Scientist: The target is a group II intron maturase-specific domain-containing protein from Eubacteriales.
Target sequence: MFWRMLFMYFFIIKKYNDSTTKAKYLGFAFYYQFQEKKYRMKVPKKSLDKVKKKVRKLTSRKWSVSNSYKAKKIAEVVRGWINYFKIGSILTVSRKLDTVIRYRFRMCIWKHWKNPKTRYKNLVKLGISKKNARCAAGFHGYARVCRTKTVCYAMSNARLKKFGLLSAEEYLCKARCQVN
Starting binder, 70 residues: MSREEIVRYVERESLRRGKEKLRDFLGGNDNIEVSLDDVDDDGDEILLFLDGVDLDSGDKYLIMVFVFIN

Predicted complex (target, then binder):
Amino acid sequence: MFWRMLFMYFFIIKKYNDSTTKAKYLGFAFYYQFQEKKYRMKVPKKSLDKVKKKVRKLTSRKWSVSNSYKAKKIAEVVRGWINYFKIGSILTVSRKLDTVIRYRFRMCIWKHWKNPKTRYKNLVKLGISKKNARCAAGFHGYARVCRTKTVCYAMSNARLKKFGLLSAEEYLCKARCQVN
Amino acid sequence: MSREEIVRYVERESLRRGKEKLRDFLGGNDNIEVSLDDVDDDGDEILLFLDGVDLDSGDKYLIMVFVFIN
């Protein structure tokens, strides 16, 4: 009879109460999902914070490399992180990571446009009304303006993807299909 | 061939090894009990939940066992 190899991994968690218990193995954390009454693997908060810090560093407005190069380096970091954690429950976390990536990258684009005149012209070219383009182009503060509907519409998720910005969620779906 | 035979073997080995692992985790304390709480067999992987008790301290433990069949 052909014998198959069995790999068994043991995790020991001290119980303190009925609430969620955490254990770490290979950078994963386990949590109890009350709705399904099962333990599931998820990414530790520390690991998520670490990758967010890397994204913030790569999208620094003080880093004088092209936005194309920034997108390339972001992709390298995010792919590595997703490949390591793809077996866990990371869909929601990947969506949150995408929000950070897109917001930070929009600020880099906004800085690249430099002055209000160029910002106005580019917004109109991207389909923003002249009224809304004037309002956004005159706005103070990179962080605040890049959260507006005007900038998010002009620098849509689809347009950022076309520019070469990786989506963590889309990459996760691709990486999971390759595993199966 | 029998998935049932594999699961039965895994249950026995999980209890035996789980007790050994808990003993070692507790610094060699043999005054412990380990029992099977639940088995989640989704057809691909087997996940077992064991209840452990340190009979000296009264501390309770969850032992999760992930089983891969190659």

Colleague: Every structure and binding effect we discuss here is computed by models; none of it is an experimental finding.

Scientist: Trial 1 makes four mutations in the starting design: D to R at position 51, I to L at 63, V to I at 65 and F to V at 68. Is it correct to say that this variant outperforms the start in predicted binding?

Colleague: Incorrect; it is predicted to underperform, so the start remains the best design so far. In that design, strand 2's D51 forms a salt bridge with the target's K15. On strand 3, I63 packs against I12, V65 against M8 and F10, and F68 against F7 and Y9. The variant has no reliable modelled pose, so its new contacts are unknown. One likely problem is R51, which would set positive charge against K15.

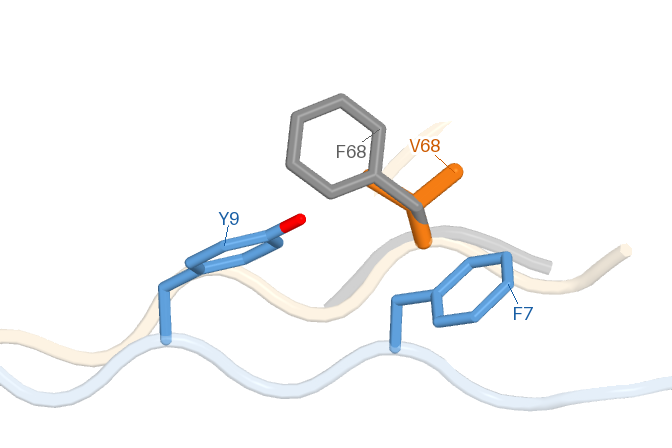
F to V at position 68, with the old side chain in gray, the new one in orange and the target's F7 and Y9 in blue; the variant is laid onto the earlier pose. Only one of the repeated predictions is pictured each time, with dashes for its possible hydrogen bonds; the text follows the consensus of the predictions, so the two can differ.

Scientist: Trial 2 returns to the start with S to A at position 14, D to E at 37, D to N at 38 and M to P at 64. Is predicted binding gained or reduced?

Colleague: Gained, and all four are carried forward. On the helix, S14 only grazes the target's M8 and F10, while A14 packs on M8. On strand 1, residues 37 and 38 go from no steady contact to touching Y39 and K38, and N38's side chain also hydrogen-bonds to Y39's backbone. On strand 3, P64 keeps the backbone hydrogen bond with F11 and packs on F11, I13 and F30. The pose shifts too, so credit can't be divided. Losing a polar group beside M8 may help.

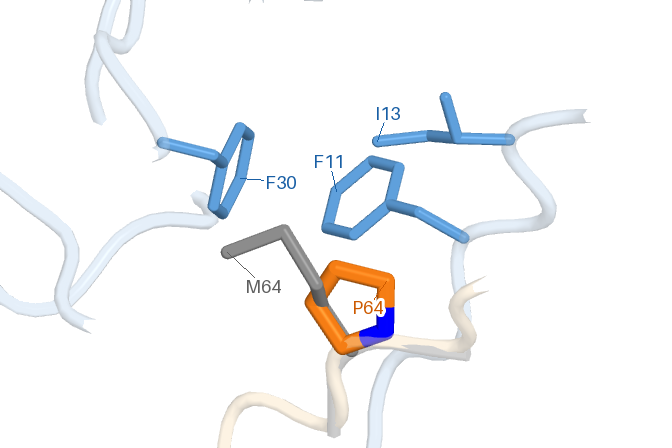
M to P at position 64, near the target's F11, I13 and F30, with the old binder laid onto the new pose.

Scientist: Trial 3 changes only the helix: A to I at position 14. What is your best estimate: does it strengthen, weaken or preserve binding?

Colleague: It weakens binding, by this estimate, and A14 stays. A14 packs on the target's M8; with I14 the model gives no pose to trust. The bulkier side chain may crowd this spot.

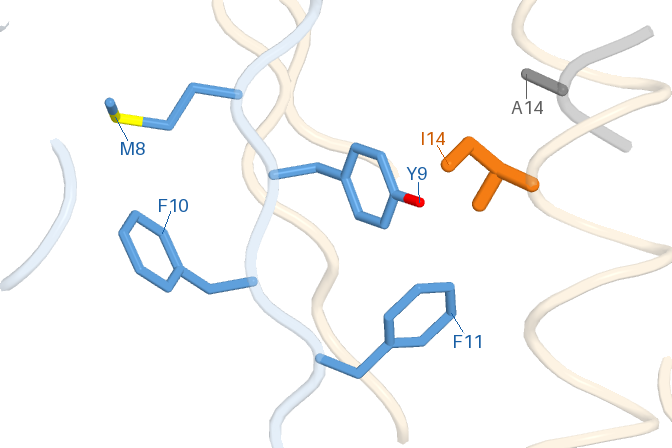
A to I at position 14, near the target's M8, Y9, F10 and F11.

Scientist: Trial 4 is another single mutation, V to A at position 67 on strand 3. Which direction does predicted binding move?

Colleague: Upward, and A67 joins the best design so far. V67 merely grazes the target's L6, F7 and M8, whereas the smaller A67 packs on M8. The binder's E13, on the helix, also gains contact with L6. Since nothing else changes, the predicted gain belongs to this mutation; a closer fit is the likely reason.

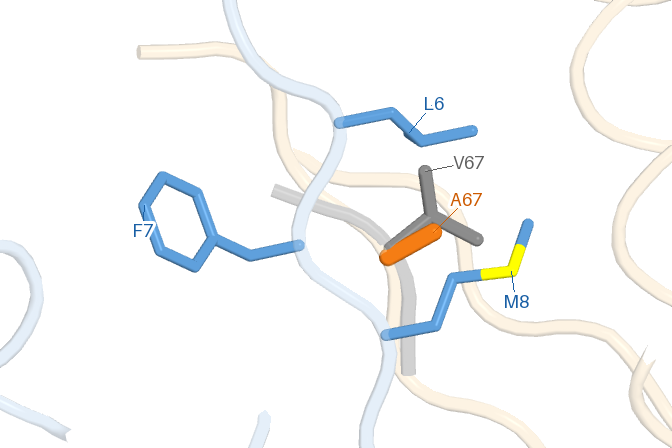
V to A at position 67, near the target's L6, F7 and M8.

Scientist: Trial 5 combines Y to R at position 9, D to H at 40 and D to E at 42. A basic question: what does that do to predicted affinity?

Colleague: It reduces it by a large margin, so none is kept. The helix's Y9 packs on the target's L6, but R9 has no steady contact. On strand 1, H40 gives up D40's salt bridge with R40, though it packs on K38 and R40 and hydrogen-bonds to Y39's backbone. In the loop, E42 just brushes S89. The pose shifts as well. A charged R is probably a poor stand-in for an aromatic ring beside L6, but the trial doesn't isolate it.

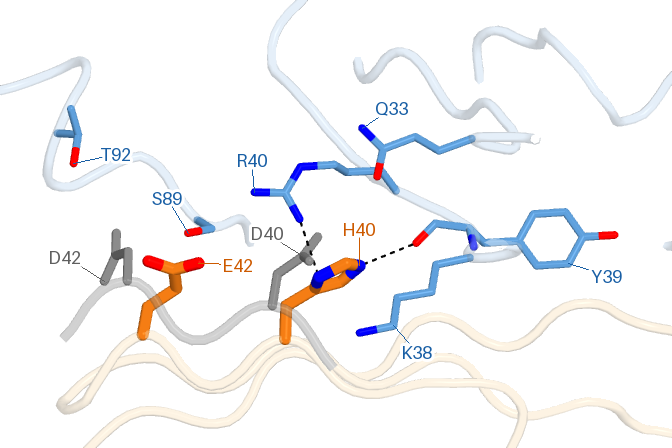
D to H at position 40 and D to E at 42, near the target's Q33, K38, Y39, R40, S89 and T92.

Scientist: Trial 6 tries D to H at position 40 again, with D to E at 59, F to D at 66 and A to V at 67. Is it correct to say that it outperforms the best design so far in predicted binding?

Colleague: Incorrect; it is predicted to be far worse. Before the change, strand 3's F66 packs on the target's Y9, I87, G88, S89 and R176, D59 bridges to K14, and A67 packs on M8. The variant lacks a dependable pose. Trading an aromatic ring for a charged D66 may cost the contact with Y9 and I87, and V67 undoes a mutation that helped by itself.

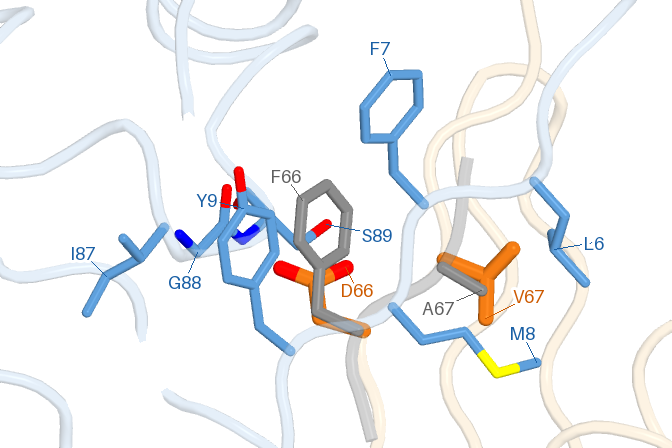
F to D at position 66 and A to V at 67, near the target's L6, F7, M8, Y9, I87, G88 and S89, with the variant laid onto the earlier pose.

Scientist: Trial 7 has K to Y at position 21, D to H at 40, K to R at 60 and F to P at 66. Is predicted binding gained or reduced?

Colleague: Gained, and all four are carried forward. On the helix, Y21 packs on the target's F10 and I12, where K21 touches only F10, and its side chain hydrogen-bonds to F10's backbone. H40 now contacts K38, Y39 and R40. On strand 3, R60 keeps its backbone hydrogen bond with K15 despite the like charges. P66 keeps its own with Y9 and packs on F11, M41, I87 and G88. Y21's aromatic ring plausibly suits F10, but the four mutations aren't separated.

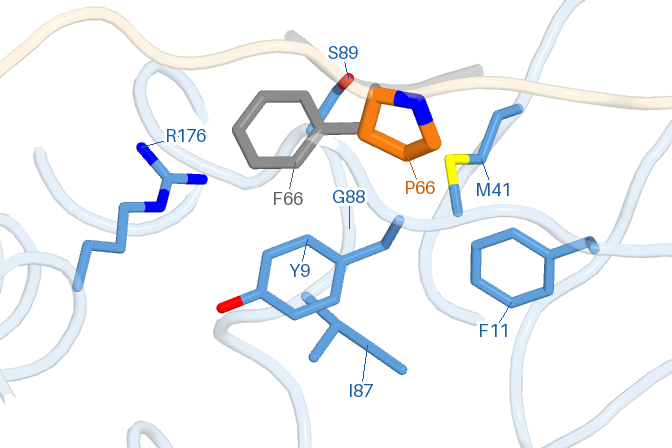
F to P at position 66, near the target's Y9, F11, M41, I87, G88, S89 and R176.

Scientist: Trial 8 puts E to L at position 13, R to K at 60, P to I at 64 and P to M at 66. What is your best estimate: stronger, weaker or preserved binding?

Colleague: Much weaker, by this estimate; the best design so far stands. The helix's L13 keeps the target's M8 but loses L6. On strand 3, K60 still packs on K15, I64 loses I13, and M66 swaps F11, M41 and I87 for S89, keeping G88. All three strand positions hold their backbone hydrogen bonds, so the loss probably lies in the side chains, perhaps in the reduced nonpolar contact at 66.

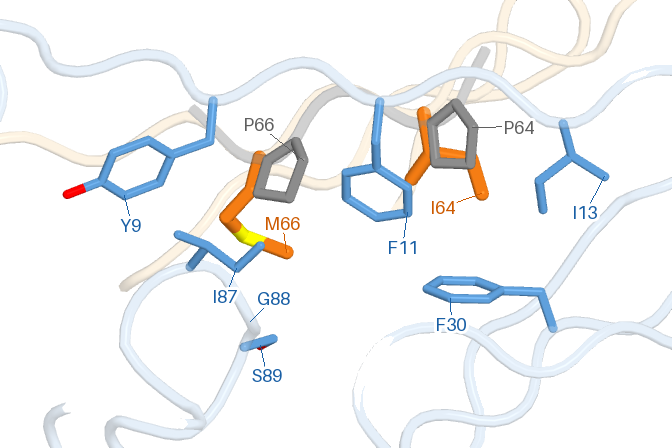
P to M at position 66 and P to I at 64, near the target's Y9, F11, I13, F30, I87, G88 and S89.

Scientist: Trial 9 tests I to L at position 6, D to E at 42 and D to E at 54. Which direction does predicted binding move?

Colleague: Downward, so these mutations are dropped. Helix position 6 and strand 2 position 54 have no steady target contact before or after, and E42 only grazes R40 and T92. The binder's E45 even gains hydrogen bonds to S89 and I90. The contacts don't explain this result.

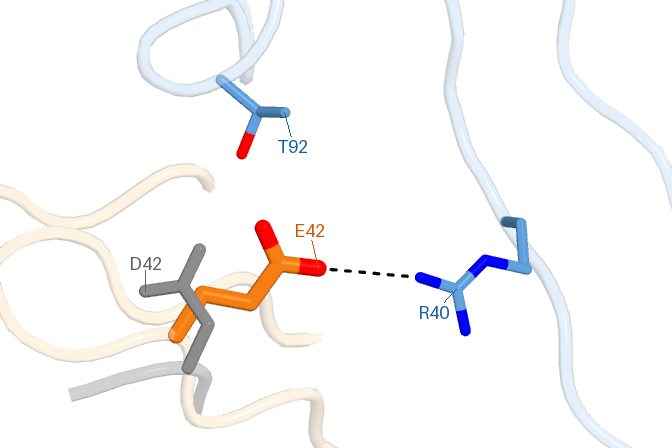
D to E at position 42, near the target's R40 and T92.

Scientist: Trial 10 makes R to M at position 17, D to Y at 59 and I to E at 69. What does that do to predicted affinity?

Colleague: It reduces it greatly, so the best design so far is unchanged. The helix's R17 packs on the target's M8 and F10; M17 moves to F7. On strand 3, Y59 still packs on K14 but loses D59's salt bridge, and E69 leaves R4 and L6 for M1 and W3. The pose shifts, and several helix residues lose L6. Removing the negative charge opposite K14 is a plausible cost, though not an isolated one.

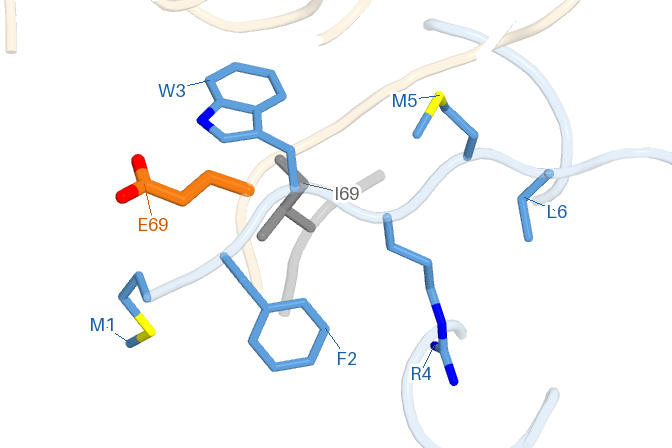
I to E at position 69, near the target's M1, F2, W3, R4, M5 and L6.

Scientist: Trial 11 brings N to Y at position 38, Y to L at 61, P to W at 64 and P to I at 66. Is it correct to say that this variant outperforms the best design so far in predicted binding?

Colleague: Incorrect; it is predicted to do far worse. On strand 1, Y38 loses N38's contacts with the target's K38 and Y39. On strand 3, L61 keeps I12 but trades K14 for K15. W64 loses F30, though its side chain gains a hydrogen bond to I87's backbone, and I66 loses M41 and G88. Y38 offers a bulky ring where a small polar side chain had worked, which may be part of the trouble.

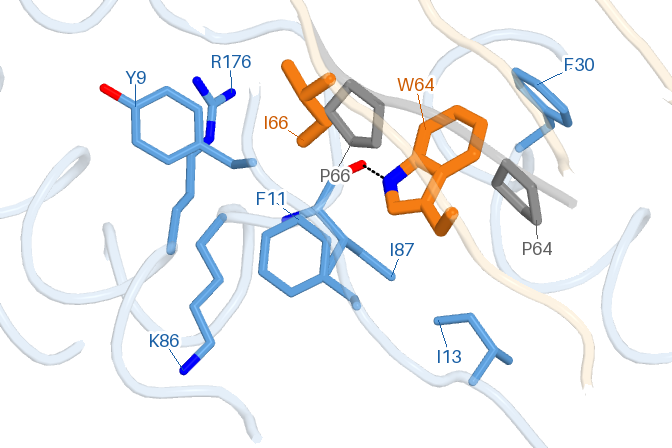
P to I at position 66 and P to W at 64, near the target's Y9, F11, I13, F30, K86, I87 and R176.

Scientist: Trial 12 shortens or trims three side chains: E to D at position 45, F to L at 68 and I to T at 69. Is predicted binding gained or reduced?

Colleague: Reduced, and by a lot. On strand 2, E45 bridges to the target's R176 and also touches S89 and L91; D45 keeps only the salt bridge. On strand 3, L68 still packs on F7 but loses I87 and R176, and T69 barely reaches L6. Smaller side chains probably cover less of the target here, though no single one can be blamed.

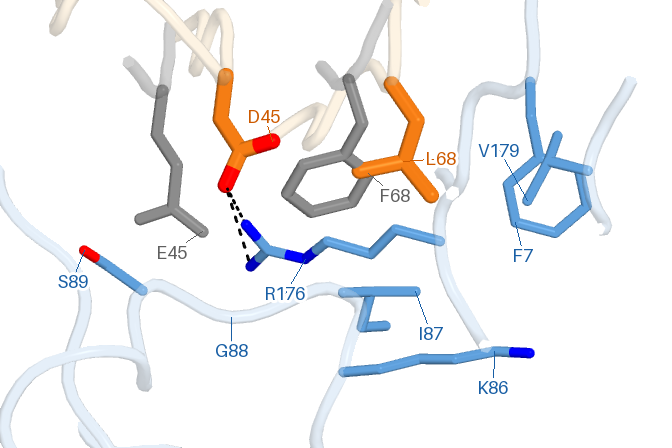
F to L at position 68 and E to D at 45, near the target's F7, K86, I87, G88, S89, R176 and V179.

Scientist: Trial 13 takes R to V at position 17, Y to M at 61, A to Q at 67 and F to I at 68. What is your best estimate of the effect on binding?

Colleague: It weakens binding severely, by this estimate, and nothing is kept. The residues being replaced all touch the target: R17 on M8 and F10, Y61 on I12 and K14, A67 on M8, and F68 on F7, I87 and R176. The variant's pose is too uncertain to read. Q67 is larger and more polar than A67, which may not suit the spot beside M8.

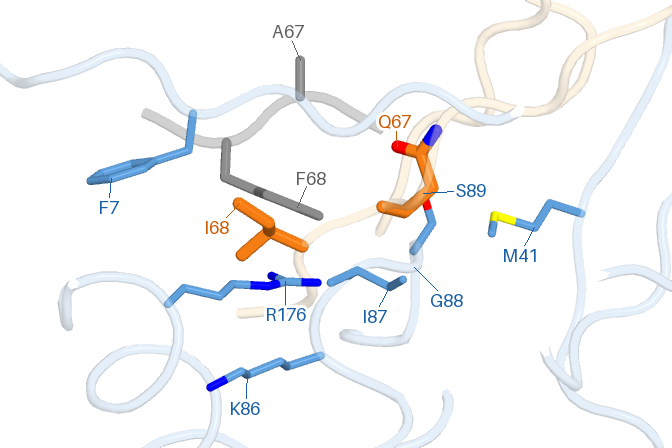
F to I at position 68 and A to Q at 67, near the target's F7, M41, K86, I87, G88, S89 and R176, with the variant laid onto the earlier pose.

Scientist: Trial 14 isolates I to L at position 6 on the helix. Which direction does predicted binding move?

Colleague: Nowhere much; it stays about level, and I6 is retained. Neither side chain has a steady target contact, and the two are similar in size and greasiness. That makes this mutation an unlikely sole cause of trial 9's decline.

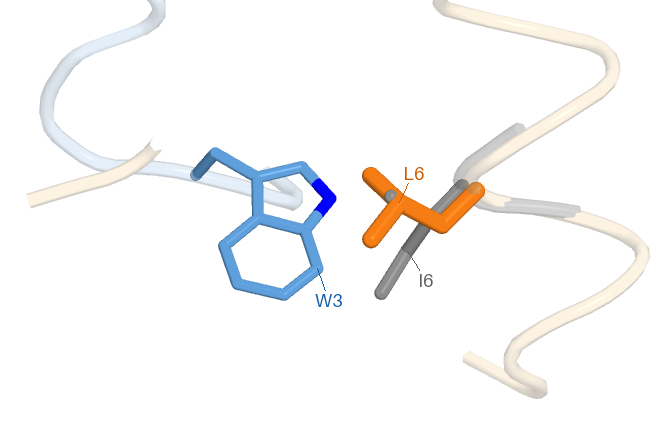
I to L at position 6, near the target's W3.

Scientist: Trial 15 has L to F at position 47, P to S at 64, P to E at 66 and N to Q at 70. What does that do to predicted affinity?

Colleague: It reduces it by a large margin, so the best design so far holds. Strand 2's L47 packs on the target's M41. On strand 3, P64 covers F11, I13 and F30, P66 covers F11, M41, I87 and G88, and N70 touches F7 and C177. The variant yields no believable pose. A polar S and a charged E probably suit these greasy surroundings less well than the two prolines.

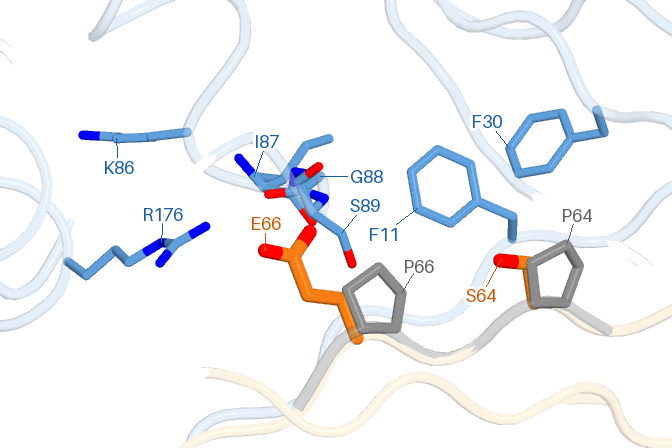
P to E at position 66 and P to S at 64, near the target's F11, F30, K86, I87, G88, S89 and R176, with the variant laid onto the earlier pose.

Scientist: Trial 16 combines E to D at position 13, F to L at 25 and D to E at 42. Is it correct to say that it outperforms the best design so far in predicted binding?

Colleague: Correct; it is predicted to do better, and all three are carried forward. On the helix, D13 keeps the target's M8 but loses L6, while L25 still packs on I12. Loop residue E42 only brushes R40. Elsewhere, I6 gains W3, V10 trades L6 for M5, and E45 gains a hydrogen bond to S89, but Y21 loses its bond to F10's backbone. With gains and losses mixed, the contacts don't clearly explain the improvement.

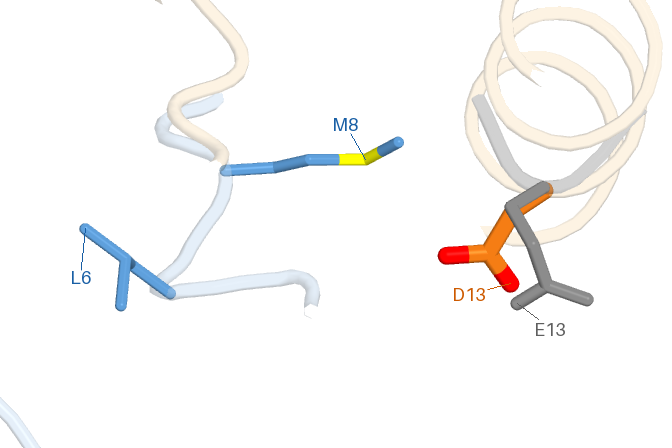
E to D at position 13, near the target's L6 and M8.

Scientist: Trial 17 starts from that design, with R to M at position 17, L to F at 22 and R to Y at 60. Is predicted binding gained or reduced?

Colleague: Reduced, by a wide margin. The helix's R17 packs on the target's M8 and F10, and L22 grazes I12. Strand 3's R60 packs on K15 and shares a backbone hydrogen bond with it. No trustworthy pose shows what replaces these contacts. Y60 would remove a like charge near K15, but any such relief evidently doesn't rescue the combination.

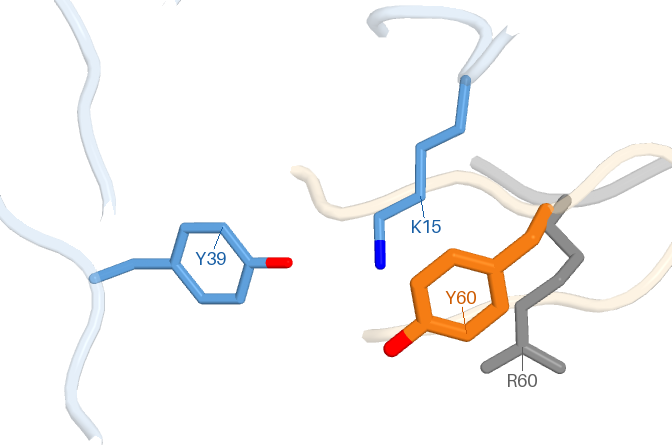
R to Y at position 60, near the target's K15 and Y39, with the variant laid onto the earlier pose.

Scientist: Which design finishes on top?

Colleague: The one from trial 16, predicted to bind far better than the start.
Final binder sequence: MSREEIVRYVERDALRRGKEYLRDLLGGNDNIEVSLENVHDEGDEILLFLDGVDLDSGDRYLIPVPAFIN

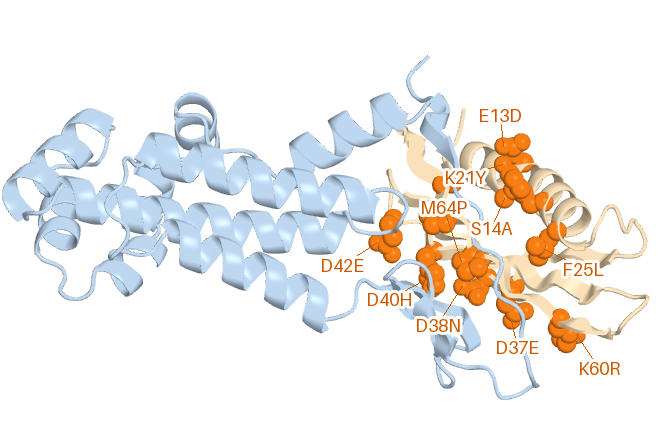
The whole final complex, with the target in pale blue, the binder in pale orange and the side chains that differ from the start shown as orange spheres.

Scientist: So what does this target want from a binder?

Colleague: The predictions favor a strand 3 that pairs with the target's edge through backbone hydrogen bonds, at positions 60, 62, 64, 66, 68 and 70. Pairing isn't enough, though: trial 8 keeps it at 60, 64 and 66 and still falls far behind.

Side chains matter too. Proline is favored at 64 and 66, against F11 and its neighbors; every later replacement there sits in a losing combination. F68 is worth keeping, since V, L and I all appear in losing sets. The clearest lessons are about size, because single mutations support them: A at 14 over I, and A at 67 over V, both beside M8.

On the helix, Y9 and R17 look worth keeping, and Y21 offers an aromatic partner for F10. For charge, the predictions favor D51 and D59 facing K15 and K14, and E45 facing R176. H40 is less certain, as it appears in both winning and losing sets.

What to avoid, as far as these predictions go, is bulk beside M8, charged or polar replacements at 64 and 66, and loss of negative charge near the lysines. Apart from the two alanines, these lessons come from combined mutations, so each deserves a test by itself.